# Substitutions in a minibinder against terminase

The target was terminase.

Target sequence: MVPNANARHFLLKAKQRDLIAAAGGIERAASVCSYGKSTVGRWANSDSPELMPLDAIFALEEETGRFDLSEAIASARGRRFAETEVAASDNVSVMASHAEAVVQMGELMTAGALAFADGKLTPAEASQIDKALAGVERSLAEYRKVVASVRGQGGLSLVGGGVA

Starting binder sequence: SNSNNFELNTETYFDEDGDYVMVFDLYKLTKLQIKGVKELAKELYKILKKFFKSLGGYDVDLDIDVSKDGTSLSIKFKIKKVKN

Modelled complex:
Amino acid sequence: MVPNANARHFLLKAKQRDLIAAAGGIERAASVCSYGKSTVGRWANSDSPELMPLDAIFALEEETGRFDLSEAIASARGRRFAETEVAASDNVSVMASHAEAVVQMGELMTAGALAFADGKLTPAEASQIDKALAGVERSLAEYRKVVASVRGQGGLSLVGGGVA
Amino acid sequence: SNSNNFELNTETYFDEDGDYVMVFDLYKLTKLQIKGVKELAKELYKILKKFFKSLGGYDVDLDIDVSKDGTSLSIKFKIKKVKN
């Protein structure tokens, strides 16, 4: 059996129905997401092709604490967007710059391991290492700019005193 | 063709002294890969040390460990606040 777009759609319809039930049924879900009962009813009805809009998904998932529909969407596509959360820390930009530098260093280590796999460094492999080194240097330059901005506000510490 | 059998794990944390640690663990490496990646780590260390010294008040330590079976490499960079 080869999966197809109808199987994906059926899965999403099933997850929509489950989310509406978790919200307390069609009438309560309609109140929570600010849509009409007949509209929410069509979302829950497996014979209806309609999928709920993103604002309804957000409202119902927030109300229920159930994220099964969003997980199914991400899984069915497989190619994009895993959003985690928005950080509210005063040091968010410092942490983001740090994380980017760590990512670039990991990519450098990967490029090095791949380049030395057969014991002979090709011009293409040397170029990949050079690109990875440039990535590290760029992320350190961005980090310096963030540090300069924070120093204008009274200081920076890399230790856990200012970052949770 | 390239060997895709090696694995990379990356971890960051603050240690018990409050110093920031970046760890790059590589697994399933050949001896040639270990040698090459160790040299690359030493070059990266020079870049980081120069950068954090120029930032002011920080220094970098490098710790490289090869597993007893010779197939894994752990590279740790510790960024520490330098006391005056």
């Amino acid at each position: 059996m080869v999966p197809n777009a109808n199987a994906r759609h059926f899965l999403l319809k099933a997850k929509q129905r489950d989310l509406i039930a978790a919200a307390g049924g069609i009438e309560r879900a309609a109140s929570v997401c600010s849509y009409g009962k007949s509209t929410v009813g069509r979302w829950a009805n497996s014979d209806s092709p309609e999928l709920m809009p993103l604002d309804a998904i957000f409202a119902l998932e927030e109300e229920t604490g159930r994220f099964d529909l969003s997980e199914a969407i991400a899984s069915a596509r497989g190619r994009r967007f895993a959003e985690t959360e928005v950080a509210a820390s005063d040091n968010v930009s410092v942490m983001a710059s740090h994380a980017e530098a760590v990512v670039q260093m990991g990519e450098l280590m990967t490029a090095g391991a791949l380049a030395f796999a057969d014991g002979k460094l090709t011009p293409a492999e040397a170029s990949q290492i050079d690109k990875a080194l440039a990535g590290v240097e760029r992320s350190l330059a961005e980090y310096r700019k963030v540090v300069a901005s924070v120093r204008g506000q009274g200081g920076l510490s890399l230790v856990g005193g200012g970052v949770a | 063709s390239n060997s895709n059998n090696f694995e990379l794990n990356t971890e960051t944390y603050f240690d018990e002294d409050g110093d920031y640690v970046m760890v790059f663990d590589l697994y399933k490496l050949t001896k040639l890969q270990i040698k090459g990646v160790k040299e690359l780590a030493k070059e990266l260390y020079k870049i980081l040390k120069k950068f954090f010294k120029s930032l002011g008040g920080y220094d970098v330590d490098l710790d490289i460990d090869v597993s007893k079976d010779g197939t894994s490499l752990s590279i740790k960079f510790k960024i520490k606040k330098v006391k005056n």

All structures and effects described here were predicted by a structural model and, though plausible, were not verified by experiment.

## Q to M at position 33

The first mutant changed Q to M at position 33, in the binder's helix. The glutamine had hydrogen-bonded to the backbone of target A113 and rested against F116 and A117.

Affinity was expected to stay about the same, so the starting design remained the parent. M33 lay against target A113 and A117, and nonpolar contact may have compensated for the lost hydrogen bond.

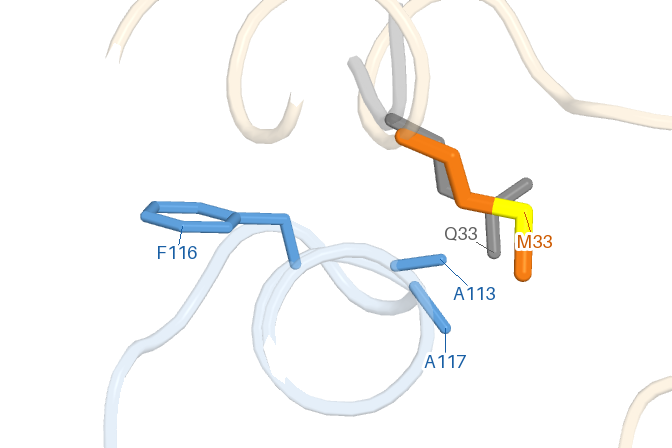
Q to M at position 33, with the old side chain gray, the new one orange, and target A113, F116 and A117 blue. Dashes in these pictures mark polar contacts in a single prediction; the text goes by what most predictions agree on, which may be fewer bonds.

## N to S at position 4 and L to I at position 40

In the parent, loop residue N4 grazed target L114, while helix residue L40 leaned on target L108.

Serine and isoleucine together left predicted affinity essentially unchanged and were not kept. S4 stayed peripheral, and I40 met target L108 and G112, much as one would anticipate from conservative substitutions.

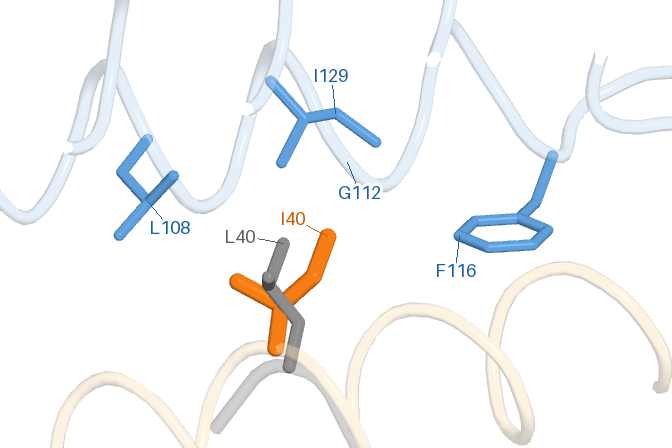
L to I at position 40, beside target L108, G112, F116 and I129.

## Q to L at position 33 and Y to W at position 58

This mutant replaced two binder residues that hydrogen-bonded to the target backbone: Q33 to A113, and Y58, on the third strand, to L158.

The pair was expected to reduce affinity greatly and was discarded. The mutant could not be placed reliably on the target, so no contacts explained the result, and neither substitution could be blamed alone.

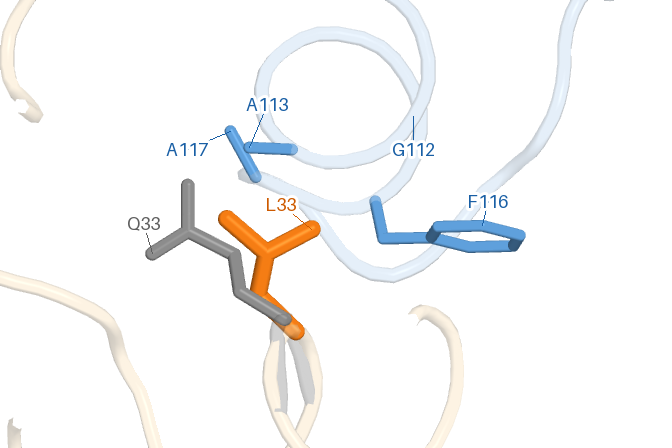
Q to L at position 33, overlaid on the parent's pose, with target G112, A113, F116 and A117.

## L to N at position 32

Helix residue L32, which only brushed target F116 and G119, became asparagine.

No real change in affinity was expected, and the parent stood. N32 settled against target G119, suggesting that this spot beside a target loop did not need a hydrophobic side chain.

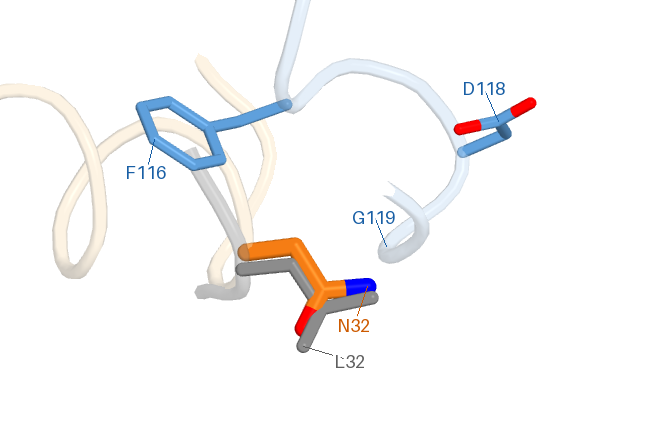
L to N at position 32, near target F116, D118 and G119.

## L to H at position 8 and M to V at position 22

Both substitutions fell in the binder's sheet, where L8 covered target G106 and M22 touched target V102 and M105.

Predicted affinity hardly moved, and neither was carried forward. H8 merely skimmed target T110, and the shorter V22 retained only V102. New contacts elsewhere, including a hydrogen bond from the backbone of binder G56 to target R151, may have offset these losses.

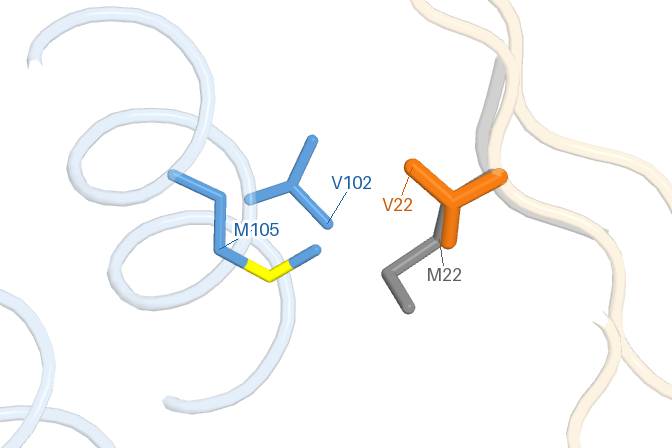
M to V at position 22, with target V102 and M105.

## N to H at position 4

Here histidine replaced the binder's loop asparagine, which lay at the fringe of target L114.

The mutant was expected to bind about as well as the parent and was set aside. H4 made equally little contact with L114, probably too little to matter.

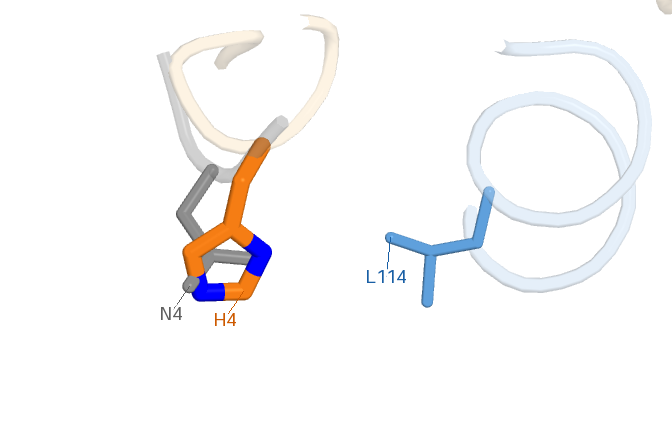
N to H at position 4 near target L114, with the parent overlaid on the mutant's pose.

## F to Y at position 14 and L to M at position 40

F14, on the binder's first strand, had rested on target V159, and helix residue L40 on target L108.

Together these substitutions were expected to enhance affinity, and the mutant became the parent. Y14 stayed on V159, while M40 reached target I129 as well as L108. Binder V37, A41 and L44 all gained contact with target M109, although some contacts with V102 and V147 disappeared. Flexible methionine may have let the helix seat better, but its contribution could not be separated from the tyrosine's.

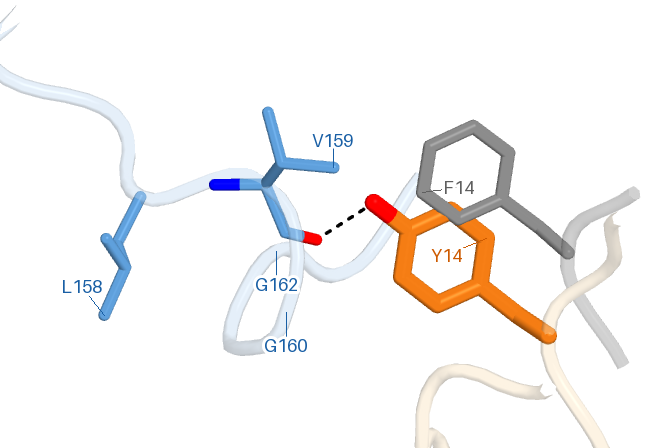
F to Y at position 14, alongside target L158, V159, G160 and G162.

## L to N at position 32 and Q to M at position 33

Two earlier substitutions were now combined. In the new parent, L32 touched target G119, and Q33 contacted target A113 and A117, still hydrogen-bonding to the A113 backbone.

The combination was expected to enhance affinity, and both were carried forward. N32 met target A117 and G119, M33 covered both alanines, and binder I75 and F77 engaged target M109. Each substitution had been neutral in the starting design, so the gain presumably depended on their pairing, on the Y14 and M40 background, or on both.

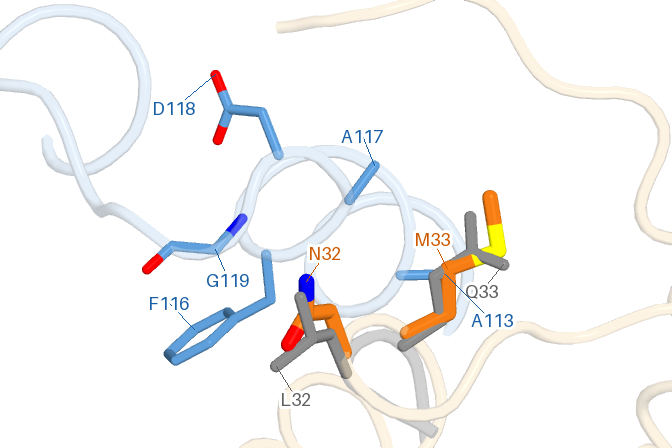
L to N at position 32 and Q to M at position 33, with target A113, F116, A117, D118 and G119.

## F to Y at position 51

This mutant added a hydroxyl to helix residue F51, whose ring nestled among target L140, Y143 and R144.

The tyrosine was expected to reduce affinity, so F51 stayed. Y51 hydrogen-bonded to the L140 backbone but lost Y143. The bond probably did not repay the lost aromatic contact and the cost of stripping water from the hydroxyl.

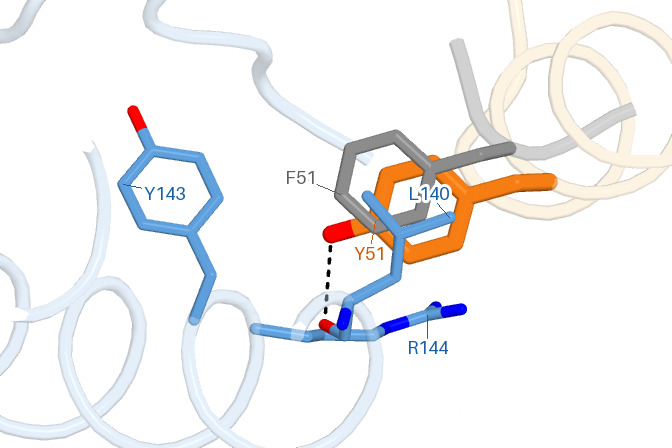
F to Y at position 51, among target L140, Y143 and R144.

## M to V at position 33 and S to A at position 54

Near opposite ends of the binder's helix, M33 had covered target A113 and A117, and S54 had hydrogen-bonded to target R144.

A large reduction in affinity was expected, and the mutant was rejected. V33 touched both alanines and target F116, but binder N32 lost A117 and binder L26 lost target M109. A54 could not make the serine's hydrogen bond. Either that loss or valine's branching, which suits helices poorly, could have been responsible.

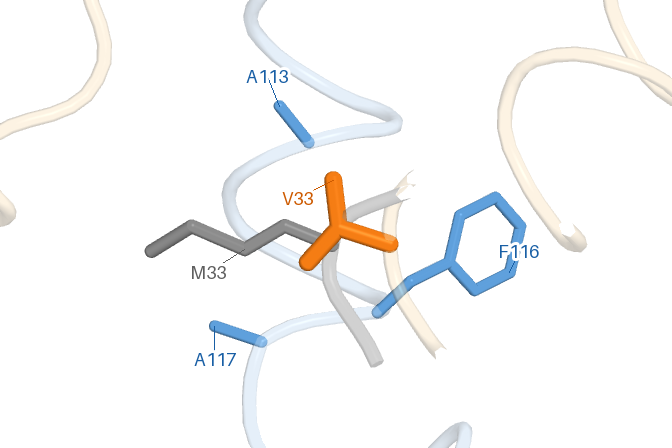
M to V at position 33, facing target A113, F116 and A117.

## F to Y at position 52

Helix residue F52, which had no consistent contact with the target in this parent, became tyrosine.

This substitution was expected to enhance affinity, giving a new parent. Y52 hydrogen-bonded to target H98. Unlike at position 51, the hydroxyl apparently found a partner without sacrificing any established ring contact.

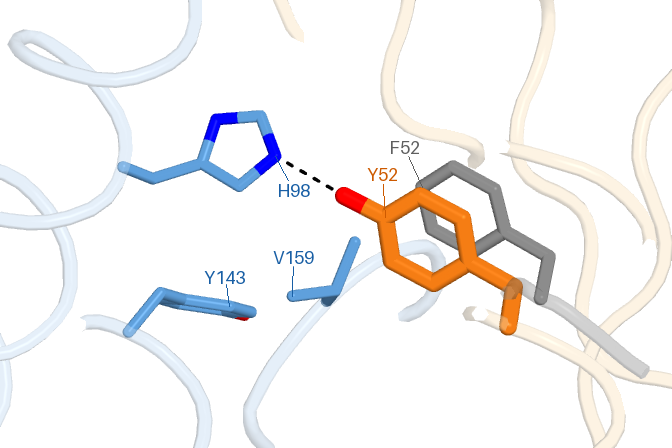
F to Y at position 52, with target H98, Y143 and V159.

## M to Q at position 40 and I to W at position 79

Binder M40 had bridged target L108 and I129, while I79, on the fourth strand, touched target V159.

The two were expected to reduce affinity and were dropped. Q40 and W79 kept the same partners, but the binder's sheet lost contacts with target V102 and M109. A polar amide among hydrophobic residues, the bulk of tryptophan, or both may have been the cause.

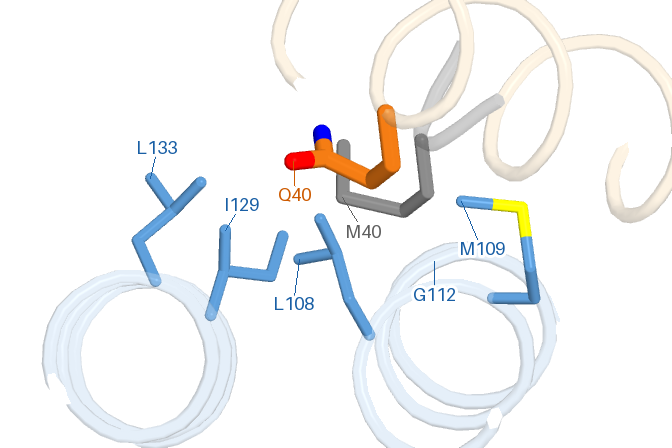
M to Q at position 40, amid target L108, M109, G112, I129 and L133.

## L to V at position 55 and I to M at position 79

The backbone of helix residue L55 had hydrogen-bonded to target R151, and I79 had rested on target V159.

Expected affinity was about level with that of the parent, which was retained. V55 lost the bond but touched target R144 and L158, M79 made no lasting contact, and binder Y14 gained a hydrogen bond to the backbone of target G160. Gains and losses seemed to cancel.

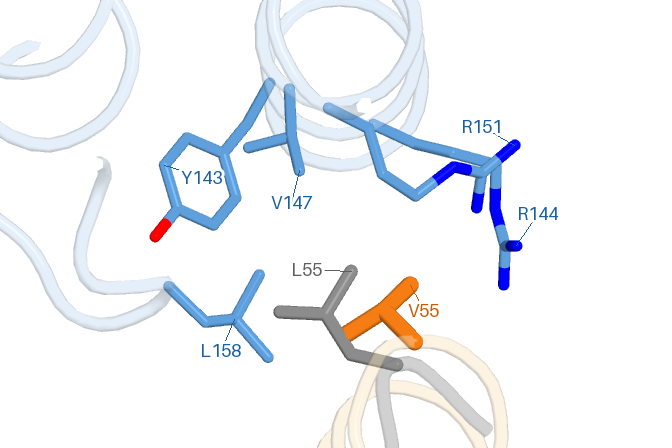
L to V at position 55, near target Y143, R144, V147, R151 and L158.

## N to D at position 4 and I to V at position 79

In this parent, loop residue N4 lay against target L114, and strand residue I79 against target V159.

The pair had little effect on predicted affinity and was not adopted. D4 and V79 only just reached those partners, suggesting that neither contact contributed much.

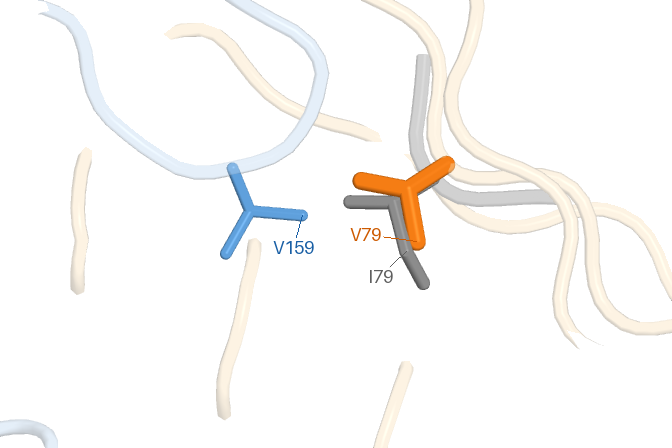
I to V at position 79, beside target V159.

## Y to L at position 20

Y20, on the binder's second strand, had hydrogen-bonded to target H98 and also touched V159 and G160.

Leucine was expected to leave affinity much as it was, so Y20 stayed. L20 still touched H98, and binder G18 and Y58 gained hydrogen bonds to the target backbone at G160 and L158, perhaps replacing what the tyrosine had supplied.

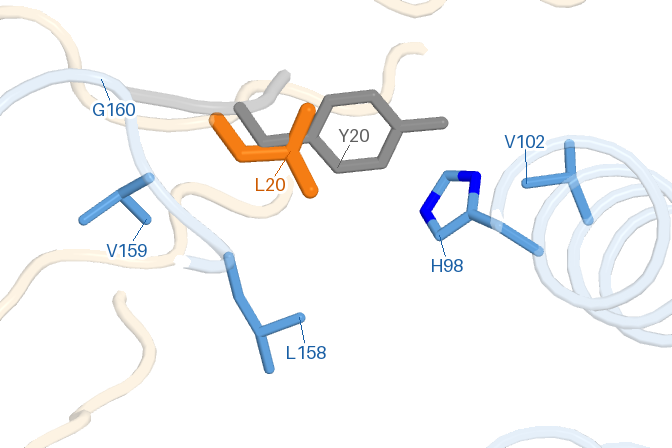
Y to L at position 20, with target H98, V102, L158, V159 and G160.

## M to L at position 33

Leucine replaced the helix methionine that lay across target A113 and A117.

This single substitution was expected to reduce affinity sharply, and M33 was kept. L33 touched the same alanines, but binder N32 again lost target A117, and binder L26 lost target M109. A branched side chain probably fitted this shallow surface less well than unbranched methionine or glutamine, shifting its neighbours.

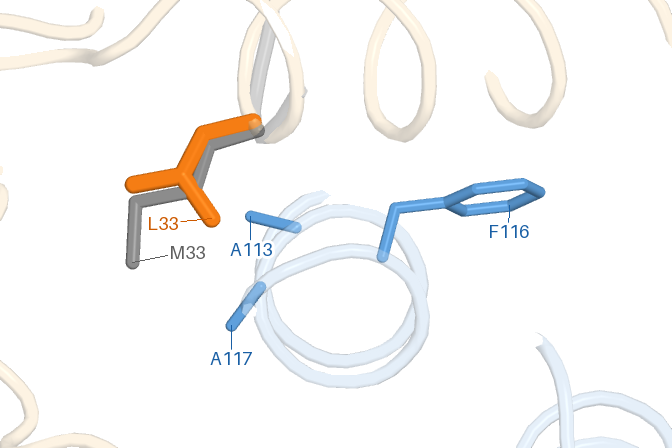
M to L at position 33, opposite target A113, F116 and A117.

## M to I at position 33 and S to W at position 54

These helix substitutions replaced M33, over target A113 and A117, and S54, the hydrogen-bond partner of target R144.

Greatly reduced affinity was expected, and the parent stood. I33 kept both alanines, while W54 lay against R144 without the bond. Binder N32 lost target A117, and binder L26 and A41 lost target M109. The resemblance to the leucine mutant pointed to branching at position 33, though tryptophan may have contributed.

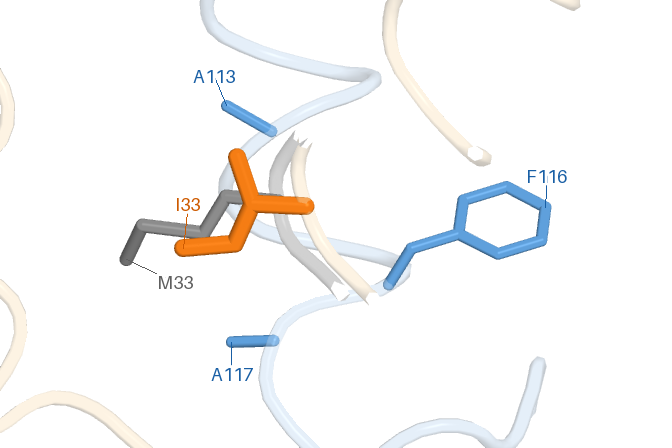
M to I at position 33, next to target A113, F116 and A117.

## The final design and what the predictions favored

The best design carried F to Y at position 14, L to N at position 32, Q to M at position 33, L to M at position 40 and F to Y at position 52. Together these were expected to enhance affinity greatly over the start, and the interface was modelled with confidence.

Final binder sequence: SNSNNFELNTETYYDEDGDYVMVFDLYKLTKNMIKGVKEMAKELYKILKKFYKSLGGYDVDLDIDVSKDGTSLSIKFKIKKVKN

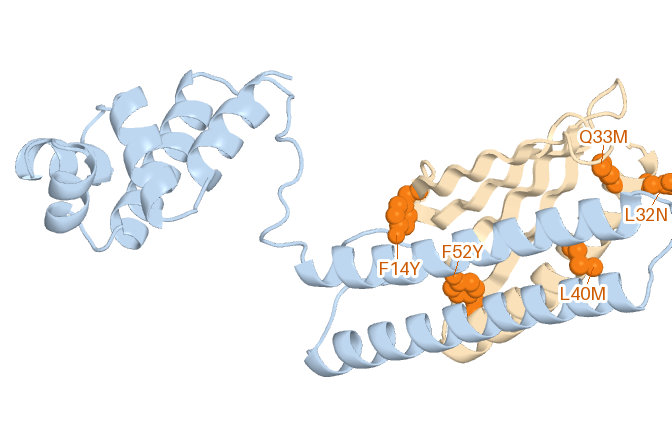
The final complex, with the target pale blue, the binder pale orange, and side chains that differ from the start as orange spheres.

The predictions favored a broad hydrophobic face against the target's helical stretch from V102 to A117, especially around M109. Binder F6, F24, L26, V37, A41, I75 and F77 supplied much of it, though none was varied. The preferred designs had unbranched methionine at position 33, paired with asparagine at 32, another methionine at 40 reaching target L108 and I129, and phenylalanine at 51 against target L140 and Y143. Hydroxyls suited sites with a polar side chain to meet, as with Y52 at target H98 and probably S54 at target R144. Positions 4 and 20 tolerated the substitutions tried.

The predictions argued against leucine at binder position 33, probably other branched residues there too, and tyrosine at 51. Glutamine at 40, tryptophan at 58 or 79, and replacement of S54 also looked best avoided, although each was seen only alongside another substitution.